A nanobody against MoaE, replacement by replacement

Our target is MoaE, the large subunit of molybdopterin synthase, from Actinomycetota.

Target sequence: MVSHLPGIVDEPLDPRGCEGAVRTDADGAVVTFTGVVRDHHDGRSVTALRYDAHPRAAEFLAHVCAKYRTGDIRVAAQHRIGDLRIGDVAVVVAVATPHRAEAFTLCAKVIDEIKTQVPIWKFETYADGASDWQTGQC

Starting nanobody, numbered sequentially along the chain: QVQLQESGGGLVQPGGSLRLSCAASGSTSSIYAMGWYRQAPGKQRELVAAIGSSGTANYADSVKGRFTISRDNAKNTVYLQMNSLKPEDTAVYYCTALTFGSREPYWGQGTQVTVSS

Predicted complex (target, then binder):
Amino acid sequence: MVSHLPGIVDEPLDPRGCEGAVRTDADGAVVTFTGVVRDHHDGRSVTALRYDAHPRAAEFLAHVCAKYRTGDIRVAAQHRIGDLRIGDVAVVVAVATPHRAEAFTLCAKVIDEIKTQVPIWKFETYADGASDWQTGQC
Amino acid sequence: QVQLQESGGGLVQPGGSLRLSCAASGSTSSIYAMGWYRQAPGKQRELVAAIGSSGTANYADSVKGRFTISRDNAKNTVYLQMNSLKPEDTAVYYCTALTFGSREPYWGQGTQVTVSS
């Protein structure tokens, strides 16, 4: 039974959610990527971070995932929006395949496509009070 | 594919107000966030305010409570209401936009704001 897993969420992520959504007894490999909020960016201390998304971002995320669901390959991803703190999970990607080399390769491709194709952006505030904004995981 | 045109800059006394506008044209359906940067002479460009298509606004600490960003989606226009202006707000103000399928933001040509007695 495939569970319905929302792609864009405004509450804390648990990496086990995406992993559980792709895992079956037939898999030889499951790769889970967890992107977390760091305490710095380009040498500047980050004190606050907010992600925002286009209202249709979930559709774009679903499209990215669906592109790679071929044959025995399953893909799930979630991206958090709203106010995040240092160490919070911002994005999770899970890929399940028969063999491990394929799982690593596809997980990396999915992460890169989320960064470039899904309309999510972040607003960072630094210790000196300055702010900047960036797309994806810049 | 997106062009941004700022307007509304000018000379104003300290404590005064200005309203900047930025109209987007071209492939505007791809825009999902718009915002304002500023650059004072001899300084690095800094973010002032940003607004997403959901209407959520974010501000630099230096302008919170004085500046308000808003968006008219039907006109593809973003506004920056600048109140209680200070000499340190003097800068060229640049409009920016984030779009689907582009890794780099689009930039306007800039509009000068001068706050002086």

All the structures and binding effects we discuss come from computation, and none has been measured.

We begin with p.Phe100Ile in the binder's CDR3, where phenylalanine rests against the target's His54, Phe60 and Pro119. The replacement is predicted to strengthen binding, and this mutant becomes our reference, the design to beat. Isoleucine keeps Phe60 and Pro119 and trades His54 for Gln117, while the binder's Tyr37 settles against target Asp132. A compact, branched hydrophobic group probably fits here better than a flat ring.

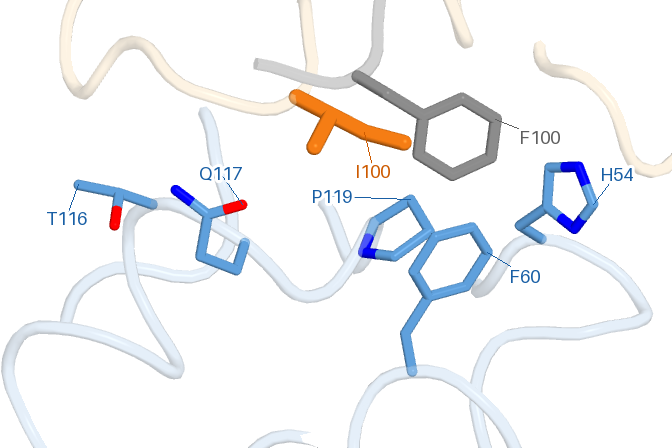
Binder p.Phe100Ile beside target His54, Phe60, Gln117 and Pro119, with the old side chain gray, the new one orange and target residues blue. Throughout, dashed lines are the polar contacts of just the one model drawn; some don't hold up in repeat predictions, and the text doesn't count them.

Next comes p.Met34Trp/p.Tyr59Leu/p.Gly101Tyr. The binder's Met34 and Tyr59 graze target Trp133 and Phe123, respectively, and Gly101 makes a backbone-to-backbone hydrogen bond with target Thr116. This mutant scores far below the reference and cannot be placed reliably. The added bulk at 34 or 101 may be hard to accommodate.

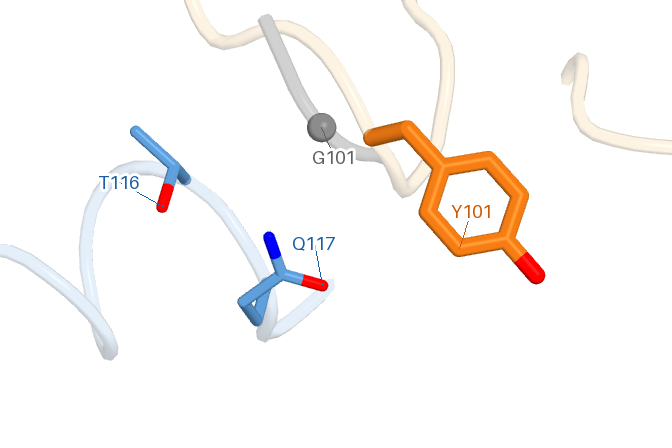
Binder p.Gly101Tyr overlaid on the reference pose, near target Thr116 and Gln117.

Consider p.Gly35Ser/p.Ile51Val/p.Gly52Asp. The two binder glycines brush target Trp133 and Trp121, respectively, while Ile51 has no lasting contact. The modelled interaction gets much weaker, with no dependable binding geometry. Perhaps there is little room for polar side chains beside these tryptophans, but we cannot separate the three effects.

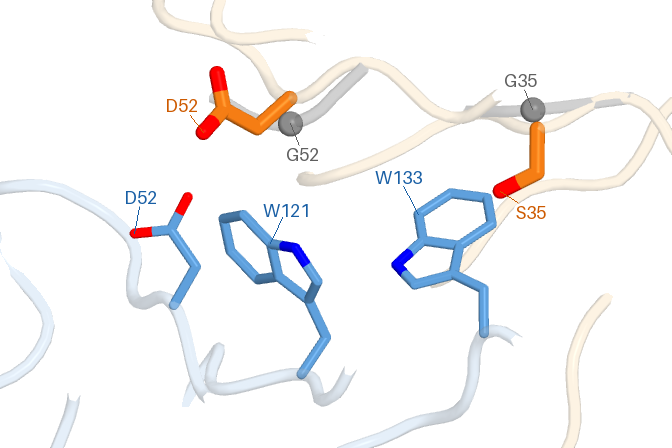
Binder p.Gly52Asp and p.Gly35Ser overlaid on the reference pose, with target Asp52, Trp121 and Trp133.

With p.Ile100Lys we return to the binder side chain that meets target Phe60, Gln117 and Pro119. The change is predicted to weaken binding greatly, and the docking becomes uncertain. A charged amine is probably costly to bury in this largely nonpolar spot.

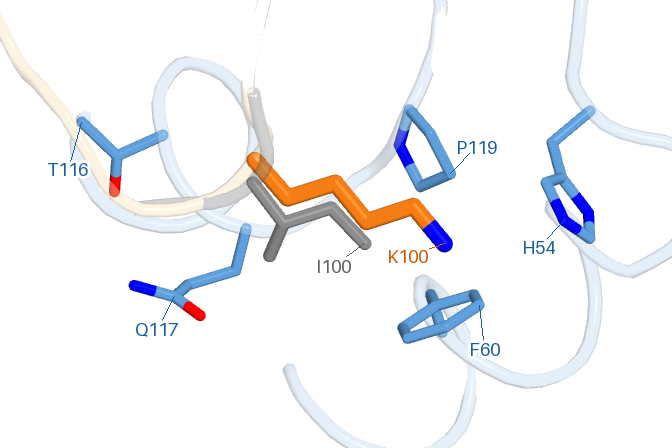
Binder p.Ile100Lys overlaid on the reference pose, near target Phe60, Gln117 and Pro119.

Now take p.Tyr32Ser in CDR1, where the binder's tyrosine lies against target Pro119 and Trp121. The modelled interface deteriorates sharply, and no trustworthy arrangement emerges. Serine is presumably too small to replace a broad aromatic face pressed against two rings.

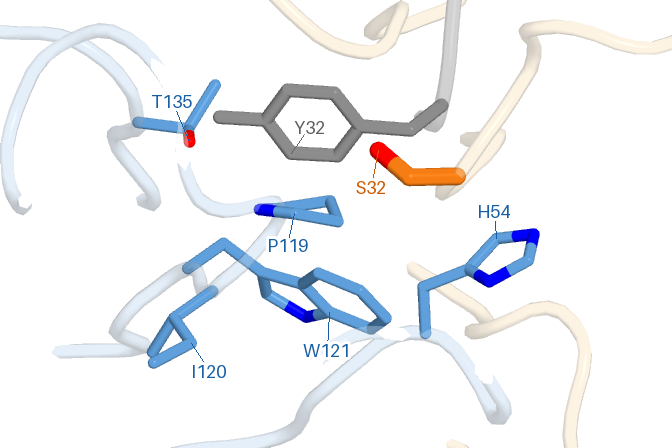
Binder p.Tyr32Ser with target Pro119, Trp121 and their neighbors.

In p.Gly35Ile/p.Asn58Tyr/p.Tyr59Val, binder Gly35 and Tyr59 start with only light contacts, whereas Asn58 in CDR2 hydrogen-bonds to target Arg50 and leans on Phe123. The mutant scores well below the reference, and its position is unresolved. Crowding at 35 or 58 is plausible, though neither is tested alone.

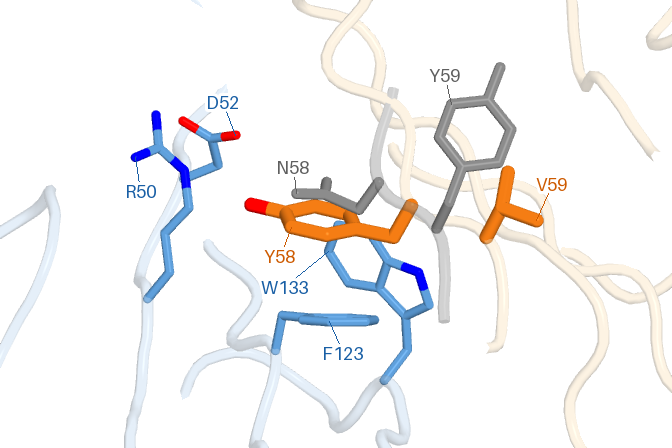
Binder p.Asn58Tyr and p.Tyr59Val near target Arg50, Asp52, Phe123 and Trp133.

We revisit the binder's tyrosine on target Pro119 and Trp121 with p.Tyr32Asn. The modelled interaction gets far weaker. Asparagine still reaches both partners; elsewhere, binder Thr56 gains target Asp52 and binder Leu98 loses Trp121. Touching the same residues is apparently not enough, as a small amide offers much less nonpolar surface than a ring.

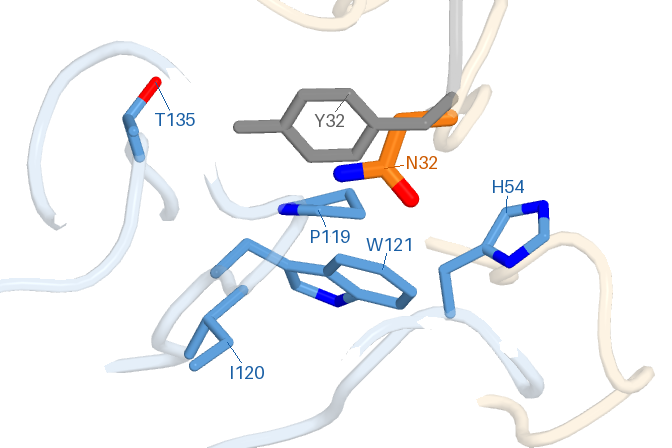
Binder p.Tyr32Asn beside target His54, Pro119 and Trp121.

The replacement p.Gly101Met alters only the CDR3 glycine whose backbone bonds to target Thr116. It is predicted to weaken binding considerably. Methionine finds no stable partner and that hydrogen bond disappears. Binder Tyr32 gains target His54, but Ile100 slips off target Gln117 and Tyr37 no longer nestles against Asp132. The loop may need glycine's small size or backbone freedom to approach closely.

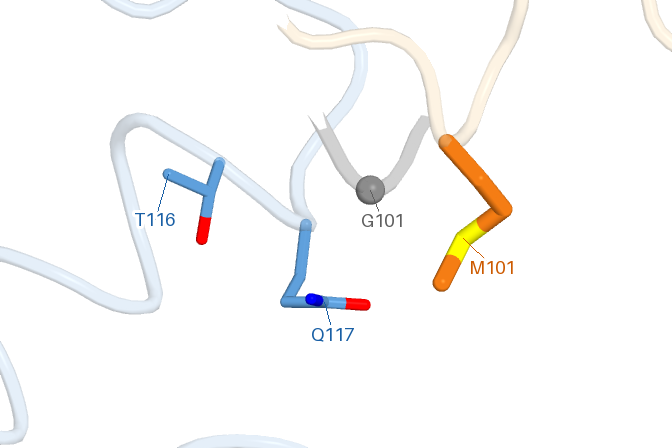
Binder p.Gly101Met near target Thr116 and Gln117.

What about p.Tyr59Trp, at a binder residue that only skims target Phe123? The modelled interface is essentially unchanged, and we keep the reference. Tryptophan makes no persistent contact, which suggests that this side chain contributes little to the interface.

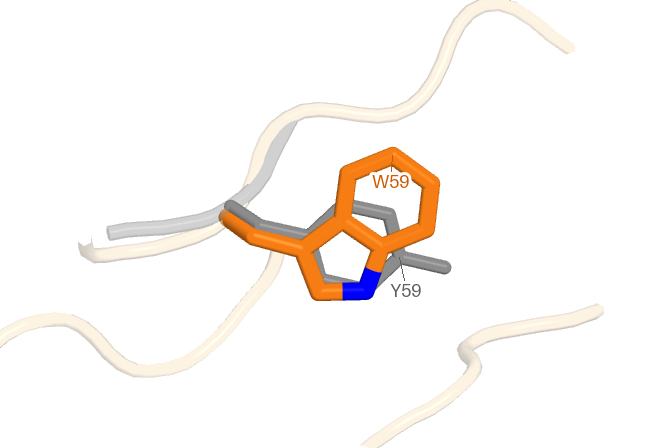
Binder p.Tyr59Trp, with no target residue close enough to draw.

Three CDR2 positions change in p.Gly52Ser/p.Asn58Lys/p.Tyr59Phe. Binder Gly52 and Tyr59 lightly touch target Trp121 and Phe123, and Asn58 engages Arg50 and Phe123. This combination scores far below the reference. Yet Ser52 now presses on Trp121, and binder Tyr32 gains a hydrogen bond to the backbone of target Ile120. Lys58 forms a salt bridge with target Asp52, though it also sits near the positive Arg50. These contacts do not readily explain the loss.

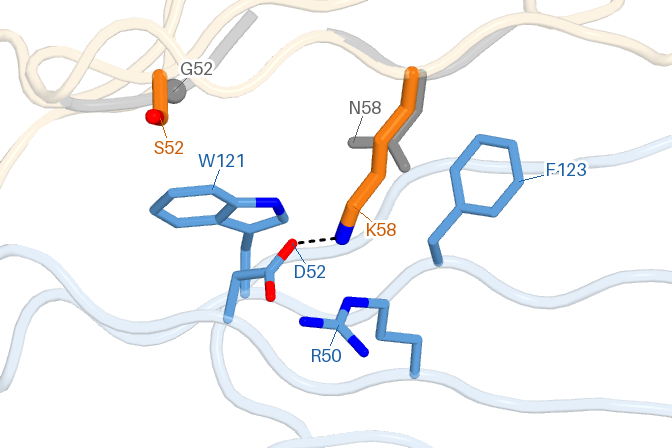
Binder p.Asn58Lys and p.Gly52Ser with target Arg50, Asp52, Trp121 and Phe123.

Then we have p.Tyr32Ser/p.Asn58Leu/p.Leu98Gly. Binder Tyr32 covers target Pro119 and Trp121, Asn58 meets Arg50 and Phe123, and Leu98 in CDR3 spans Trp121, Trp133 and Thr135. The modelled interaction gets much weaker, and the complex is poorly defined. Ser32 alone already does this, so we learn little about the other two.

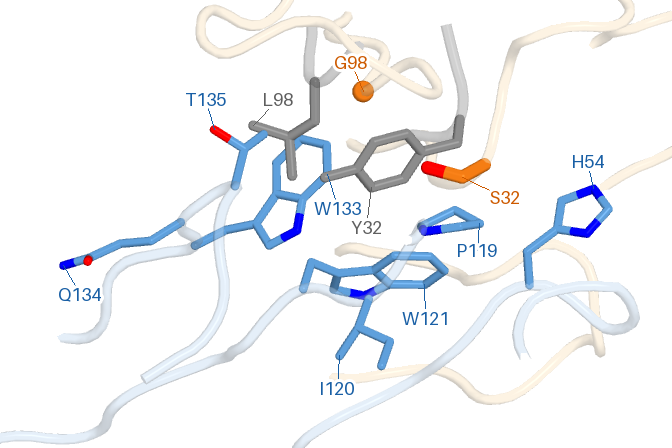
Binder p.Tyr32Ser and p.Leu98Gly near target Pro119, Trp121, Trp133 and Thr135.

The mutant p.Tyr32Phe/p.Gly35Ala/p.Ile100Phe changes the binder's ring on target Pro119 and Trp121, its glycine near Trp133, and its isoleucine on Phe60, Gln117 and Pro119. The modelled interface deteriorates markedly. Phe32 keeps both partners, Ala35 meets Trp133, and Phe100 resumes its original contacts. However, the framework's Tyr37 and Leu47 lose hydrogen bonds to the backbone of target Trp133 and Ser131, respectively. Undoing our first replacement probably costs something, and the new methyl at 35 may also push that strand away.

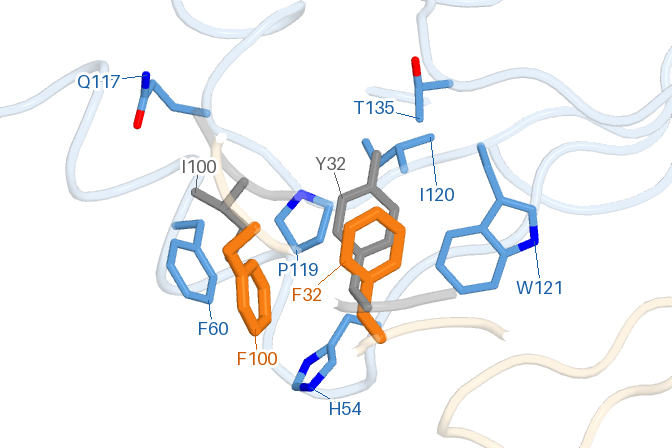
Binder p.Tyr32Phe and p.Ile100Phe with target His54, Phe60, Pro119 and Trp121.

In p.Thr56Ser/p.Asn58Ile/p.Gly101Pro, binder Thr56 starts at the fringe of target Asp52, while Asn58 and Gly101 hydrogen-bond to target Arg50 and Thr116. The set is predicted to weaken binding severely, leaving no credible placement. Proline is a suspect, since it stiffens the backbone and has no amide hydrogen to donate.

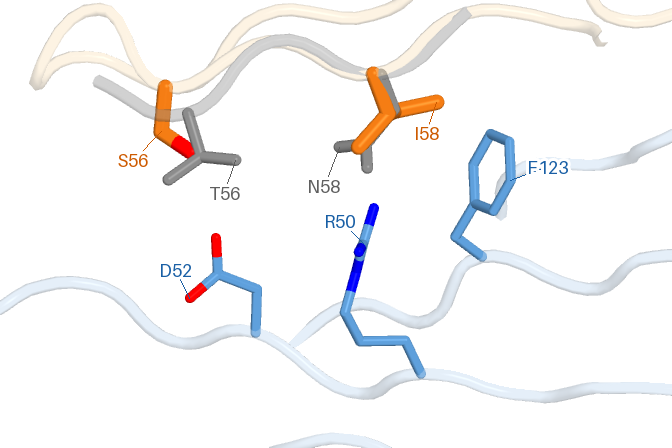
Binder p.Asn58Ile and p.Thr56Ser overlaid on the reference pose, near target Arg50, Asp52 and Phe123.

We turn to p.Ala50Trp/p.Ser53Phe/p.Ile100Ser. Binder Ala50 sits against target Trp133, Ser53 against His54, and Ile100 against Phe60, Gln117 and Pro119. The mutant falls far below the reference in predicted binding, without a convincing docked structure. Tryptophan could overfill its site, and serine could leave the hydrophobic patch uncovered.

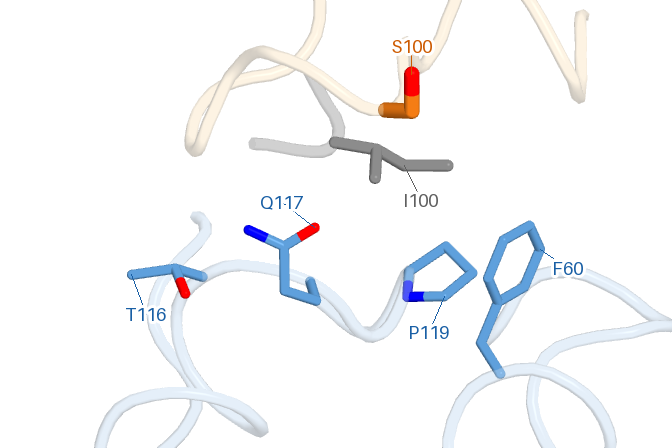
Binder p.Ile100Ser near target Phe60, Gln117 and Pro119.

With p.Ser54Asp we change a binder serine in CDR2 that hydrogen-bonds to target Asp52. The modelled interaction gets substantially weaker. The new aspartate holds no consistent contact, most likely because the two negative carboxylates repel each other.

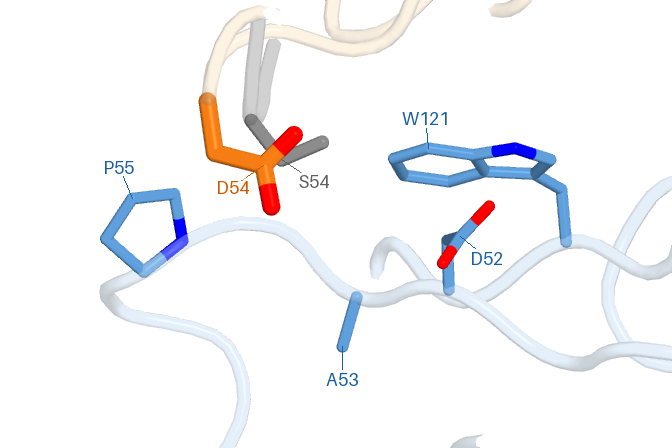
Binder p.Ser54Asp with target Asp52, Pro55 and Trp121.

Now consider p.Ser53Val/p.Ser102Arg/p.Arg103Leu. Binder Ser53 contacts target His54, and Ser102 grazes Thr116 and Thr135. Binder Arg103 lies on Thr116 and forms a salt bridge with target Asp112, but is close to the positive Lys115. The modelled interface improves, and all three replacements enter the reference. Val53 keeps His54, Arg102 stays peripheral, and Leu103 rests on Lys115 and Thr116. Relief of charge repulsion and added nonpolar contact may outweigh the lost salt bridge, although no replacement is isolated.

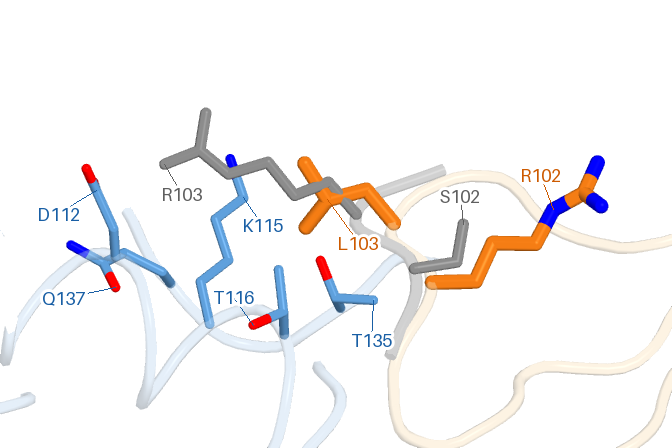
Binder p.Arg103Leu and p.Ser102Arg near target Asp112, Lys115, Thr116 and Thr135.

Against this new reference comes p.Ser54Gly/p.Asn58Arg/p.Leu98Lys. Here binder Ser54 touches target Pro55, Asn58 touches Phe123, and Leu98 touches Trp121 and Trp133. The combination is predicted to strengthen binding and is carried forward. Arg58 keeps Phe123, forms a salt bridge with target Asp52 and lies against Arg50 despite their like charges. Lys98 runs along Trp133 and Thr135, and Gly54 just skims Pro55. Binder Thr96 gains Trp133, while Ala50 loses Trp121. The salt bridge may help, but Lys58 made one too in a much poorer mutant, so the credit belongs to the whole set.

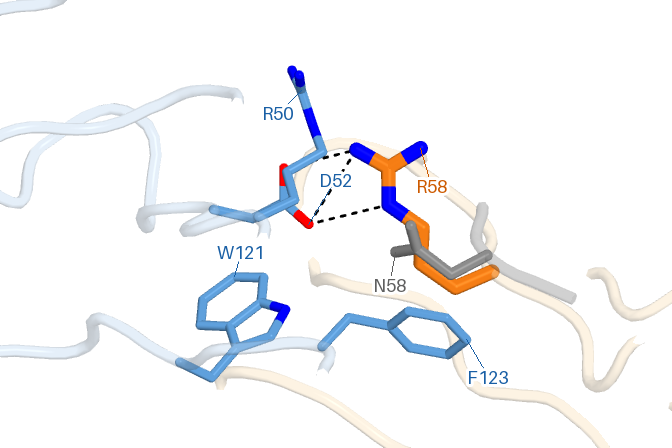
Binder p.Asn58Arg with target Arg50, Asp52, Trp121 and Phe123.

That mutant is the best overall, carrying p.Ser53Val/p.Ser54Gly/p.Asn58Arg/p.Leu98Lys/p.Phe100Ile/p.Ser102Arg/p.Arg103Leu. Its predicted binding is far stronger than the starting nanobody's, and its interface is modelled with moderate confidence.

Final sequence: QVQLQESGGGLVQPGGSLRLSCAASGSTSSIYAMGWYRQAPGKQRELVAAIGVGGTARYADSVKGRFTISRDNAKNTVYLQMNSLKPEDTAVYYCTAKTIGRLEPYWGQGTQVTVSS

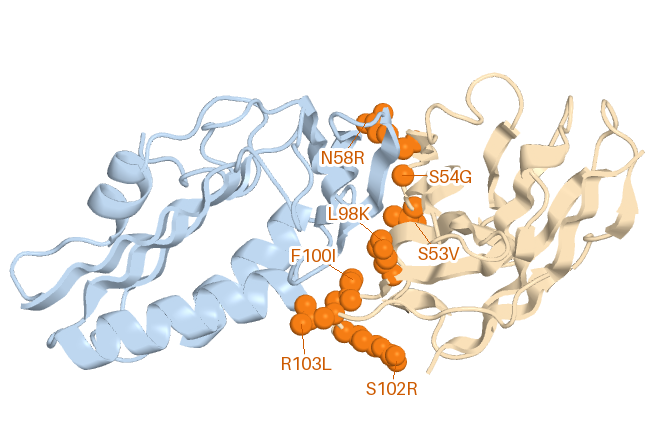
The whole final complex, with the target pale blue, the binder pale orange and side chains that differ from the start as orange spheres.

So what does MoaE want? The predictions favor tyrosine at binder position 32, over target Pro119 and Trp121; a compact hydrophobic isoleucine at 100, against Phe60, Gln117 and Pro119; and glycine at 101, bonding to the backbone of Thr116. Around target Trp133, the best design keeps small residues at 33, 35 and 50, with the framework's Tyr37 and Leu47 holding the strand.

With support only from combined changes, the predictions also favor valine at binder 53 on target His54, arginine at 58 beside Asp52 and Phe123, lysine at 98 along Trp133, and leucine at 103 against Lys115. They argue against small polar residues at 32, lysine at 100, a bulky side chain at 101 and a negative charge at 54, facing the target's Asp52.